Client: The target is the SUKH-3 immunity protein of a toxin-antitoxin system from Nocardia tenerifensis.

Target sequence: MLVAGGDSLGGVREDERKKIGDVLAGFAKTGWVGGLHTGMRGAELLETMIGLGLPMDGGEDAHGGLLTREESVEVYVTDDILWMLGLDHEGALPEHEFRLPESMGVPGGAGFTMDEMLALLAEHQCAWEPYPSLTFDDQTSIKTEGGVVVSFEPFEPSAEYVLTAMYASLPEWRG

Starting minibinder: IIEEAERELNEIVARAGDGIDEARDEVREVVVRTLNEIKAAGSPEAEEQLNSLFILRQAAAYELRKLRR

A model of the two together, with the target as the first chain:
Amino acid sequence: MLVAGGDSLGGVREDERKKIGDVLAGFAKTGWVGGLHTGMRGAELLETMIGLGLPMDGGEDAHGGLLTREESVEVYVTDDILWMLGLDHEGALPEHEFRLPESMGVPGGAGFTMDEMLALLAEHQCAWEPYPSLTFDDQTSIKTEGGVVVSFEPFEPSAEYVLTAMYASLPEWRG
Amino acid sequence: IIEEAERELNEIVARAGDGIDEARDEVREVVVRTLNEIKAAGSPEAEEQLNSLFILRQAAAYELRKLRR
Repeated sequence: MLVAGGDSLGGVREDERKKIGDVLAGFAKTGWVGGLHTGMRGAELLETMIGLGLPMDGGEDAHGGLLTREESVEVYVTDDILWMLGLDHEGALPEHEFRLPESMGVPGGAGFTMDEMLALLAEHQCAWEPYPSLTFDDQTSIKTEGGVVVSFEPFEPSAEYVLTAMYASLPEWRG
Repeated sequence: IIEEAERELNEIVARAGDGIDEARDEVREVVVRTLNEIKAAGSPEAEEQLNSLFILRQAAAYELRKLRR
């Protein structure tokens, strides 16, 4: 126990890490993150994306859709409907750290082992099942009750499985 | 539609080399284009195609992460 003699920044980082984990588990539980969910549309979707700081220009050109990202949150919108929503750490440093848009009020970055993520899901009473379609080679995936596919893979040097991505997509298209 | 998207994604991954960021952009382009094609076709199979596209996108992302390791 190093808290008594330790750096107060250590306690802040652990608190920030827990808050990030709770946001991720909340997404897994409900299908919502940052006020976004798949199937969201129209002015509500636009206002929410703007509030999160998601870039709104440059993606709505020749392809008719908008693919955009702010921190670890990535979304794809077409016909004013949110089709894909998720989080990953692609391009982030340090690797395997998830960071949330500033507007969500949760500073810092955090990574999670598979065991830690599953414990967070249990803490949030979030059911899940294996997801074979994205479980192959050295990737293991589950699908949560919020409809989120959560993926894990080994990370060197320990080869311990870590969280890499959490994504949901709209299963039906109603244009 | 999905078979073609799969072929394109496999080719992007196979030729990525050390150009992982460029490959990610190419993957995103294929996904966007394919989604629009599914929409335009209006097939009774659209739901299955959307799910297949989602899986293909996630699988391509996984392959690019492996190359970066």

Consultant: Every structure and effect on binding here is a computed prediction, presumably a reasonable guess, and none is a measurement.

Client: The first variant is L35Y, in the binder's second helix, where the leucine rests against the target's T78 and W83. What happens?

Consultant: It is predicted to improve binding and becomes the current lead. Y35 keeps the same partners, and its ring may suit the neighboring tryptophan. The gain could also be indirect: the binder's R33 now meets the target's H63 and its R57 hydrogen-bonds to the target's Y76, although its F54 leaves W83.

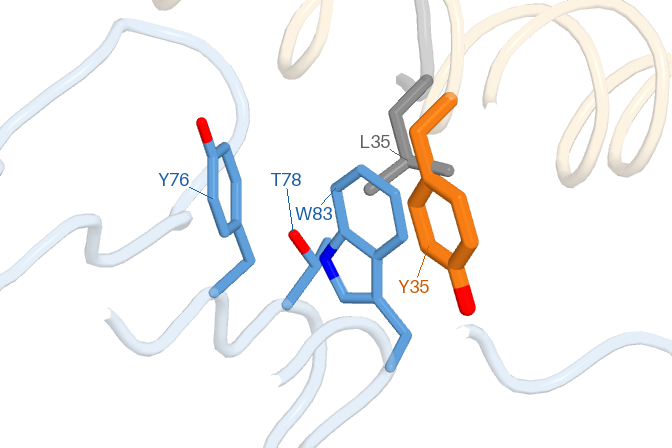
L35Y is shown near the target's Y76, T78 and W83, with the old side chain gray, the new one orange and target residues blue. The close-ups each come from a single predicted structure, whose polar contacts are dashed; a bond that most other predictions lack is treated as absent in the text.

Client: What about R28H/L50Q? R28, in helix 2, lies on the target's L67 and forms salt bridges with E74 and E90, close to the target's like-charged R69. L50, in helix 3, only grazes the target's L170 and P171.

Consultant: Predicted binding is essentially unchanged, so the current lead stays. H28 keeps L67 without the salt bridges, and Q50 settles against P171. Relief from the nearby positive charge may offset the lost attraction.

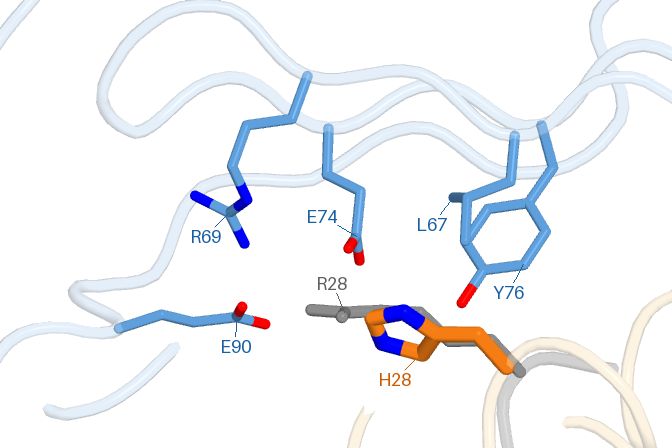
R28H is shown with the target's L67, R69, E74 and E90.

Client: And V31T, where the helix 2 valine touches the target's W83?

Consultant: It ranks about level and is not kept. Threonine has nearly the shape of valine and still touches W83, so this spot appears to tolerate a hydroxyl.

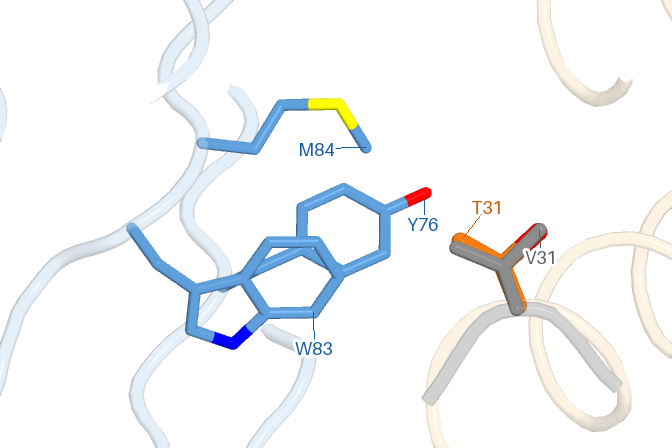
V31T is shown with the target's Y76, W83 and M84.

Client: Next is A61Y/R69H. A61, in helix 3, brushes the target's E90. The binder's R69, its last residue, forms a salt bridge with the target's D138 and a hydrogen bond to the P154 backbone.

Consultant: This pair is predicted to impair binding severely. Y61 only skims the target's E74, Y76 and D88, and H69 just reaches its H96. The binder's K66 picks up salt bridges with D138 and E153, apparently without compensating. Losing the terminal arginine is a plausible cause, but the bulky tyrosine could share the blame.

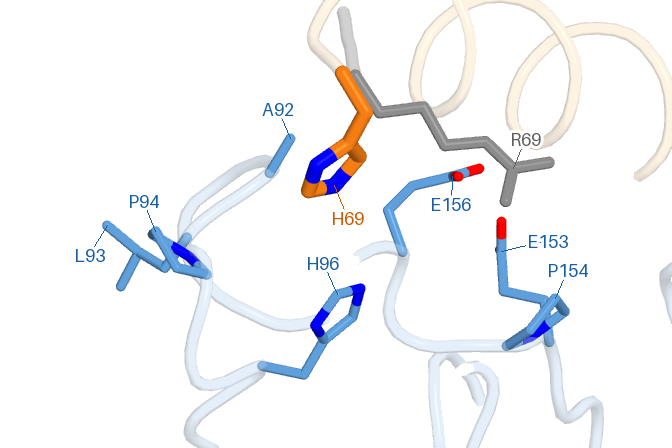
R69H is shown with the target's H96, E153 and P154.

Client: How does F54Q/K66P fare? Both are in helix 3, with F54 against the target's M84, V149, Y167 and S169, and K66 paired with its D137.

Consultant: It falls far behind in the prediction, and the binder cannot be placed with confidence, so there are no new contacts to trust. Glutamine removes a ring from a largely hydrophobic pocket, and proline tends to break helices. Either could be responsible.

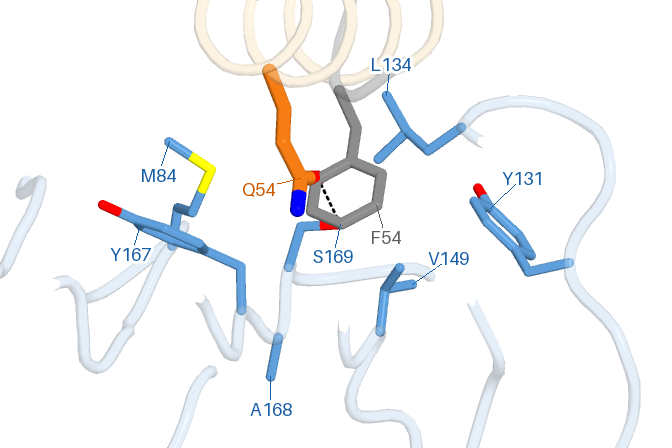
F54Q is shown with the target's M84, V149, Y167 and S169.

Client: Suppose it is R28Q/F54V, changing the arginine beside the target's L67, E74 and E90 and that same phenylalanine?

Consultant: Predicted binding is greatly reduced. Q28 keeps L67 and hydrogen-bonds to E74, while V54 reaches the target's M84 and S169 but not V149 or Y167. Since an earlier variant loses the R28 salt bridges at no evident cost, I suspect that valine underfills the pocket, though neither change is tested alone.

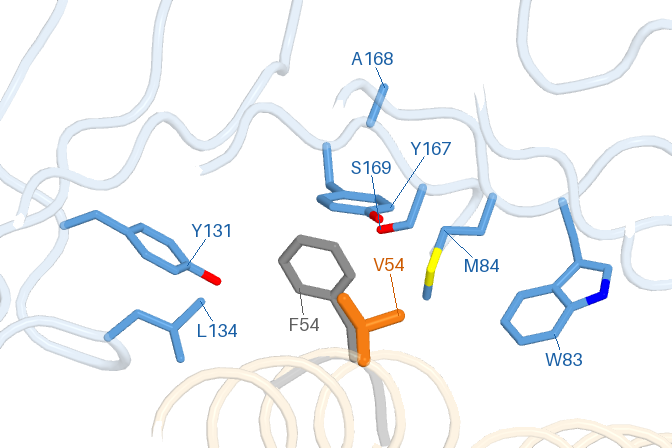
F54V is shown with the target's M84, Y167 and S169.

Client: And F54E/I55Y? Next to the pocket that F54 occupies, I55 leans on the target's S133 and L134.

Consultant: The variant ranks lower. E54 leaves the pocket residues for L134, and Y55 lies on the target's L134 and F136. The binder's R57 also loses its bonds to the target's E74, Y76 and Y167. A carboxylate probably suits this hydrophobic site poorly, and new contacts from the binder's Q58, Y62 and K66 may soften the loss.

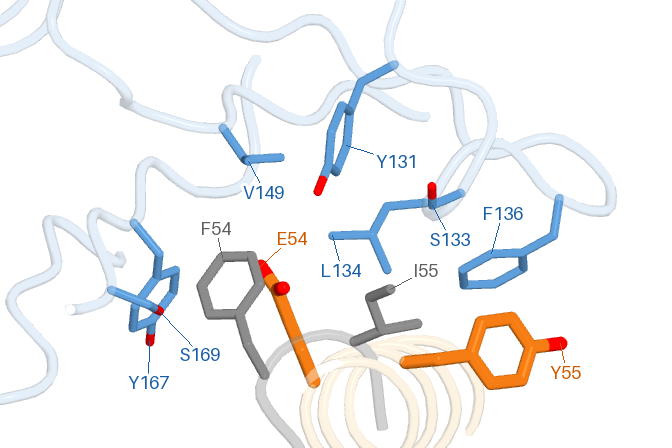
F54E/I55Y is shown with the target's S133, L134, F136, V149 and Y167.

Client: Q58, in helix 3, sits against the target's L134 and Y167. What does Q58M do?

Consultant: Predicted binding holds steady, and the current lead stands. Methionine touches the same residues, which suggests that the glutamine's amide is dispensable.

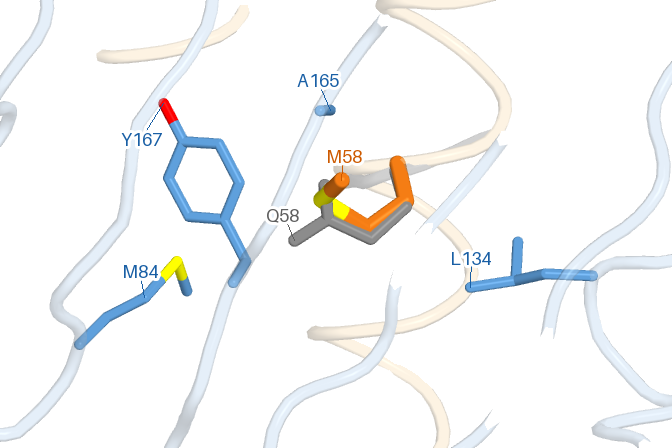
Q58M is shown with the target's L134 and Y167.

Client: Then N36Y/R57F. N36, in helix 2, touches the target's H63. R57, in helix 3, forms salt bridges with the target's E74 and D88, hydrogen-bonds to Y76 and Y167, and lies against M84 and Y167.

Consultant: It comes out about even and is set aside. Y36 only brushes the target's T78. F57 gives up the polar bonds but stays against M84 and Y167, so covering that surface may matter as much as carrying a charge.

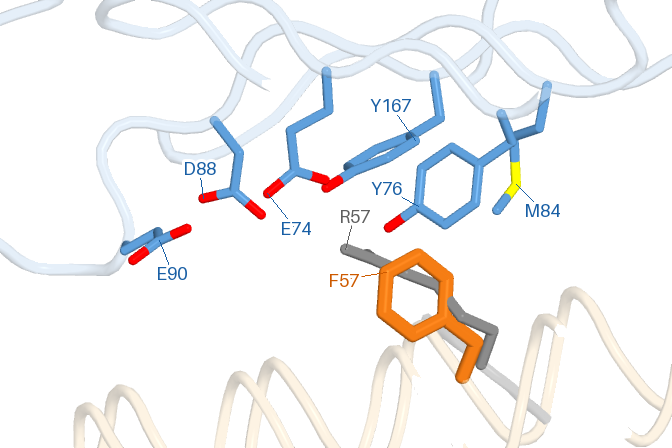
R57F is shown with the target's E74, Y76, M84, D88 and Y167.

Client: What about V32L/N36G, both in helix 2? V32 contacts the target's Y76, and N36 its H63.

Consultant: The pair is predicted to strengthen binding, and it joins L35Y in the current lead. L32 keeps Y76 and extends to the target's D61, G65, L66 and L67. G36 hardly meets H63, which now rests against the binder's E37 rather than R33. The longer leucine probably fills the space better, and glycine may make room, but their contributions cannot be separated.

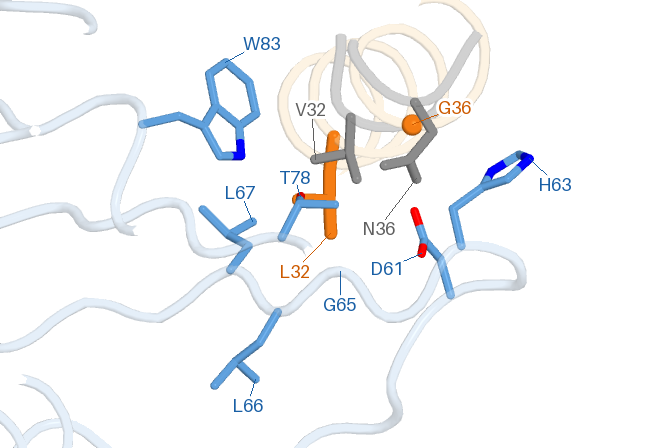
V32L/N36G is shown with the target's D61, H63, G65, L66 and L67.

Client: With the binder's E37 now against the target's H63, how about E37D?

Consultant: Predicted binding is about the same, so E37 stays. The shorter aspartate hydrogen-bonds to H63, as does its backbone, perhaps just replacing the glutamate's packing with something of similar value.

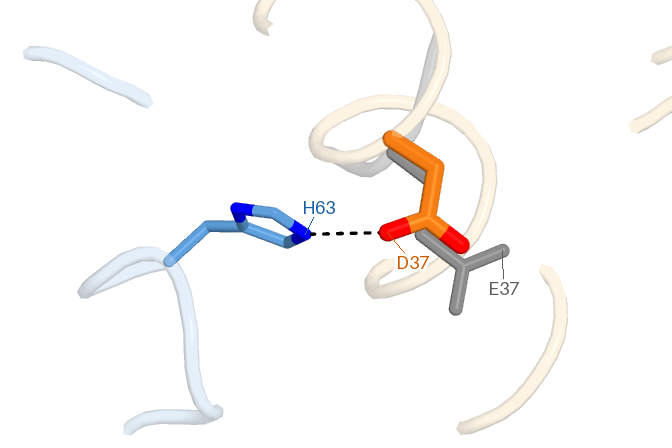
E37D is shown with the target's H63.

Client: And Q58N, shortening the side chain that lies on the target's L134 and Y167?

Consultant: It ranks alongside the current lead without replacing it. N58 keeps L134, loses Y167 and hydrogen-bonds to the target's Q139 and S151. Meanwhile the binder's R57 loses its bonds to E74 and Y167, so gains and losses may cancel.

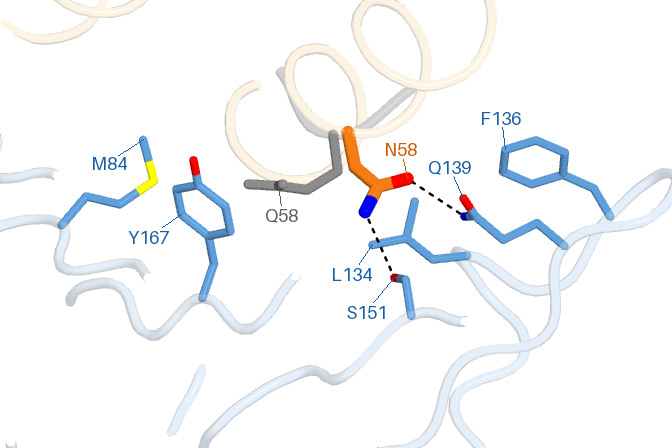
Q58N is shown with the target's L134, Q139, S151 and Y167.

Client: E47, in helix 3, has no consistent contact with the target. What comes of E47P?

Consultant: There is no real shift in predicted binding, and it is not adopted. P47 merely grazes the target's W173. The position seems peripheral, and it is early in the helix, where proline is more easily accommodated.

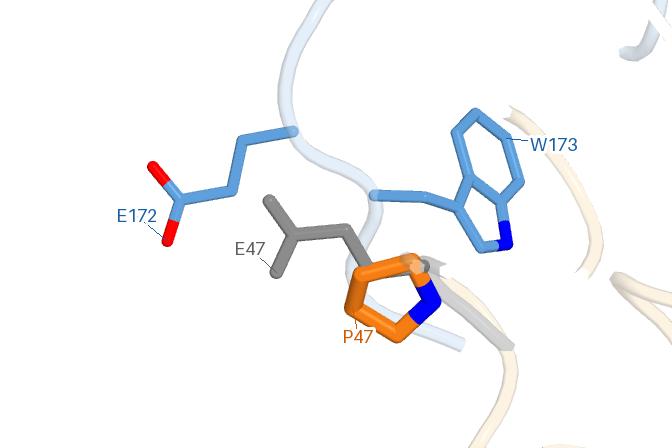
E47P is shown with the target's E172 and W173.

Client: What of D21N? That helix 2 aspartate also lacks a steady partner on the target.

Consultant: Predicted binding is unchanged, as is the current lead. N21 comes just within reach of the target's G91, and a salt bridge between the binder's R68 and the target's E95 appears with no evident benefit. The charge at position 21 seems to matter little.

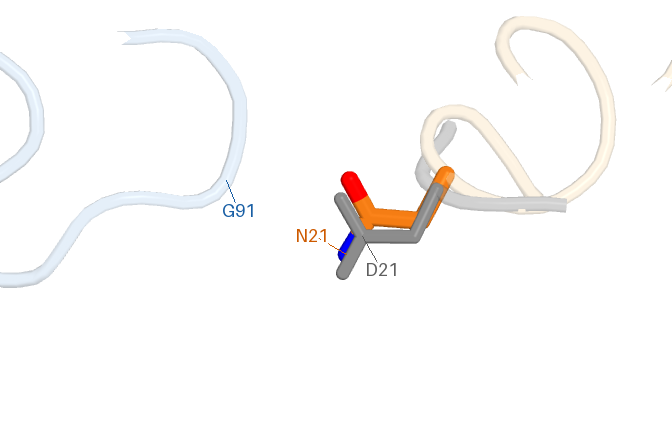
D21N is shown with the target's G91.

Client: Y35L would restore the original leucine where the tyrosine lies on the target's T78 and W83. How does that rank?

Consultant: About level, and Y35 is retained. L35 keeps both partners, and the binder's L50 and F54 move onto W83. The tyrosine's earlier advantage may therefore depend on its surroundings, fading once L32 and G36 are present.

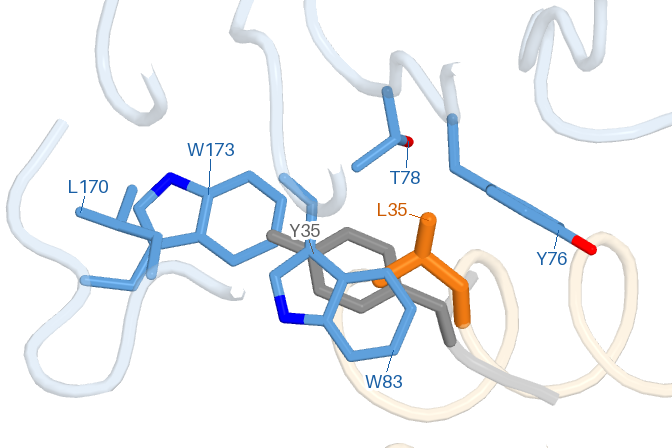
Y35L is shown with the target's T78 and W83.

Client: Next is Q58Y/R69E. Q58 touches the target's L134 and Y167, and the binder's R69 pairs with the target's D138.

Consultant: It is predicted to weaken binding sharply. Y58 spreads across the target's L134, V149, S151, A165, Y167 and W173, but the binder's F54 loses V149 and Y167. E69 gives up the salt bridge and only skims the target's H96 and P154. The tyrosine may crowd F54 out, and the reversed charge may be repelled by this acidic region. Either way, more contacts need not mean a better prediction.

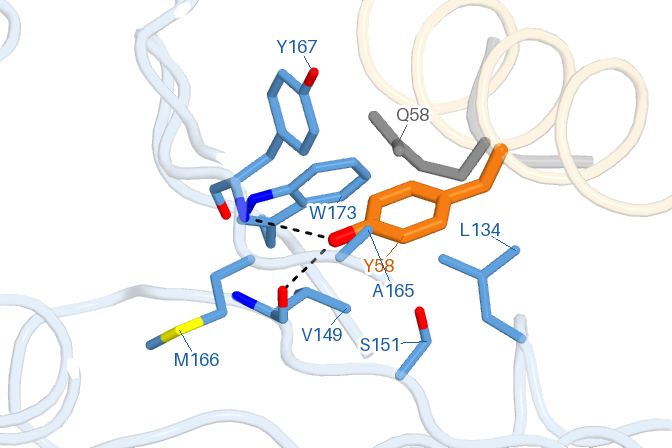
Q58Y is shown with the target's L134, V149, S151, A165, Y167 and W173.

Client: And V31I/R65E? V31 now rests on the target's Y76. R65, in helix 3, forms a salt bridge with the target's E153, hydrogen-bonds to Q139 and lies against T164.

Consultant: This variant ranks much lower. I31 still touches Y76, whereas E65 loses the arginine's bonds and makes only glancing contact with the target's H89 and E153. Placing a negative charge beside E153 is the likelier cause, though the isoleucine is not tested separately.

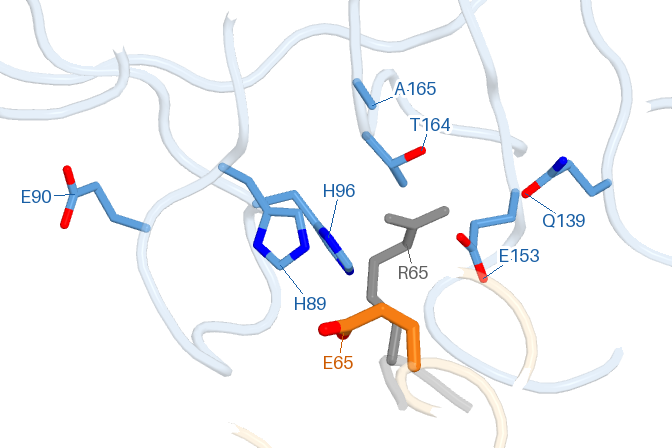
R65E is shown with the target's H89, Q139, E153 and T164.

Client: What about R65F alone, replacing that same partner of the target's Q139, E153 and T164?

Consultant: Predicted binding is heavily reduced here too. F65 lies against the target's H89, H96, E153 and T164 but can form neither the salt bridge nor the hydrogen bond. This single change ties the loss to position 65 and suggests that packing cannot replace the arginine's polar interactions.

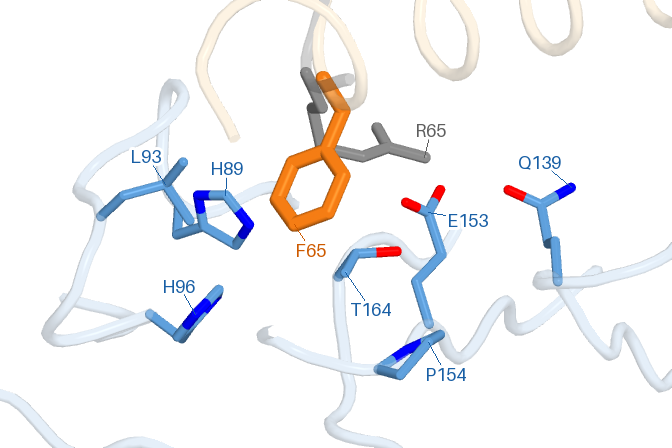
R65F is shown with the target's H89, H96, Q139, E153 and T164.

Client: Which design is best overall?

Consultant: The one carrying V32L/L35Y/N36G. It ranks far higher than the starting design, and its interface is predicted with confidence.

Final sequence: IIEEAERELNEIVARAGDGIDEARDEVREVVLRTYGEIKAAGSPEAEEQLNSLFILRQAAAYELRKLRR

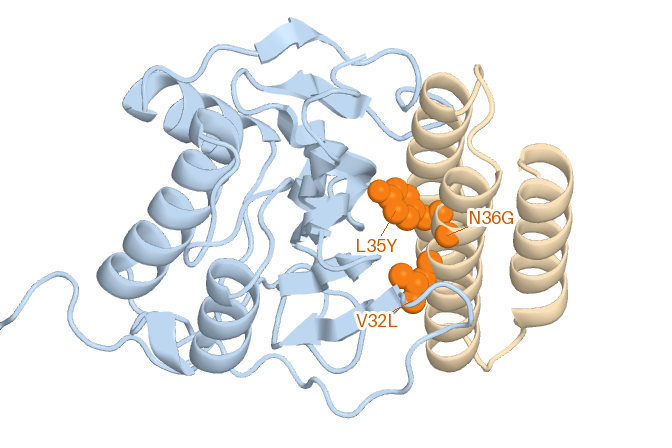
The whole final complex is shown with the target pale blue, the binder pale orange and the side chains that differ from the start as orange spheres.

Client: So what does this target want from a binder?

Consultant: The predictions favor two helices that cover its hydrophobic surface and bring positive charge to the acidic patch beside it. On helix 2, they favor leucine at 32, together with glycine at 36, reaching the target's G65, L66, L67 and Y76. Position 35 takes tyrosine or, in that setting, leucine against the target's T78 and W83.

On helix 3, they favor phenylalanine at 54 in the pocket formed by the target's M84, V149 and Y167, and arginine at 65 facing its E153 and Q139. An arginine at the binder's position 69, near the target's D138, also looks valuable. The evidence is most direct for 65, since 54 and 69 only change alongside other positions. The binder's Y62 stays against the target's F136 and D138, but its importance is untested.

There is more latitude at binder positions 21, 28, 31, 37, 47, 50 and 57, and 58 accepts glutamine, methionine or asparagine. The predictions argue against smaller or polar residues at 54 and against giving up the positive charge at 65 or 69. They also counsel caution with proline at 66 and with bulky rings at 58 or 61.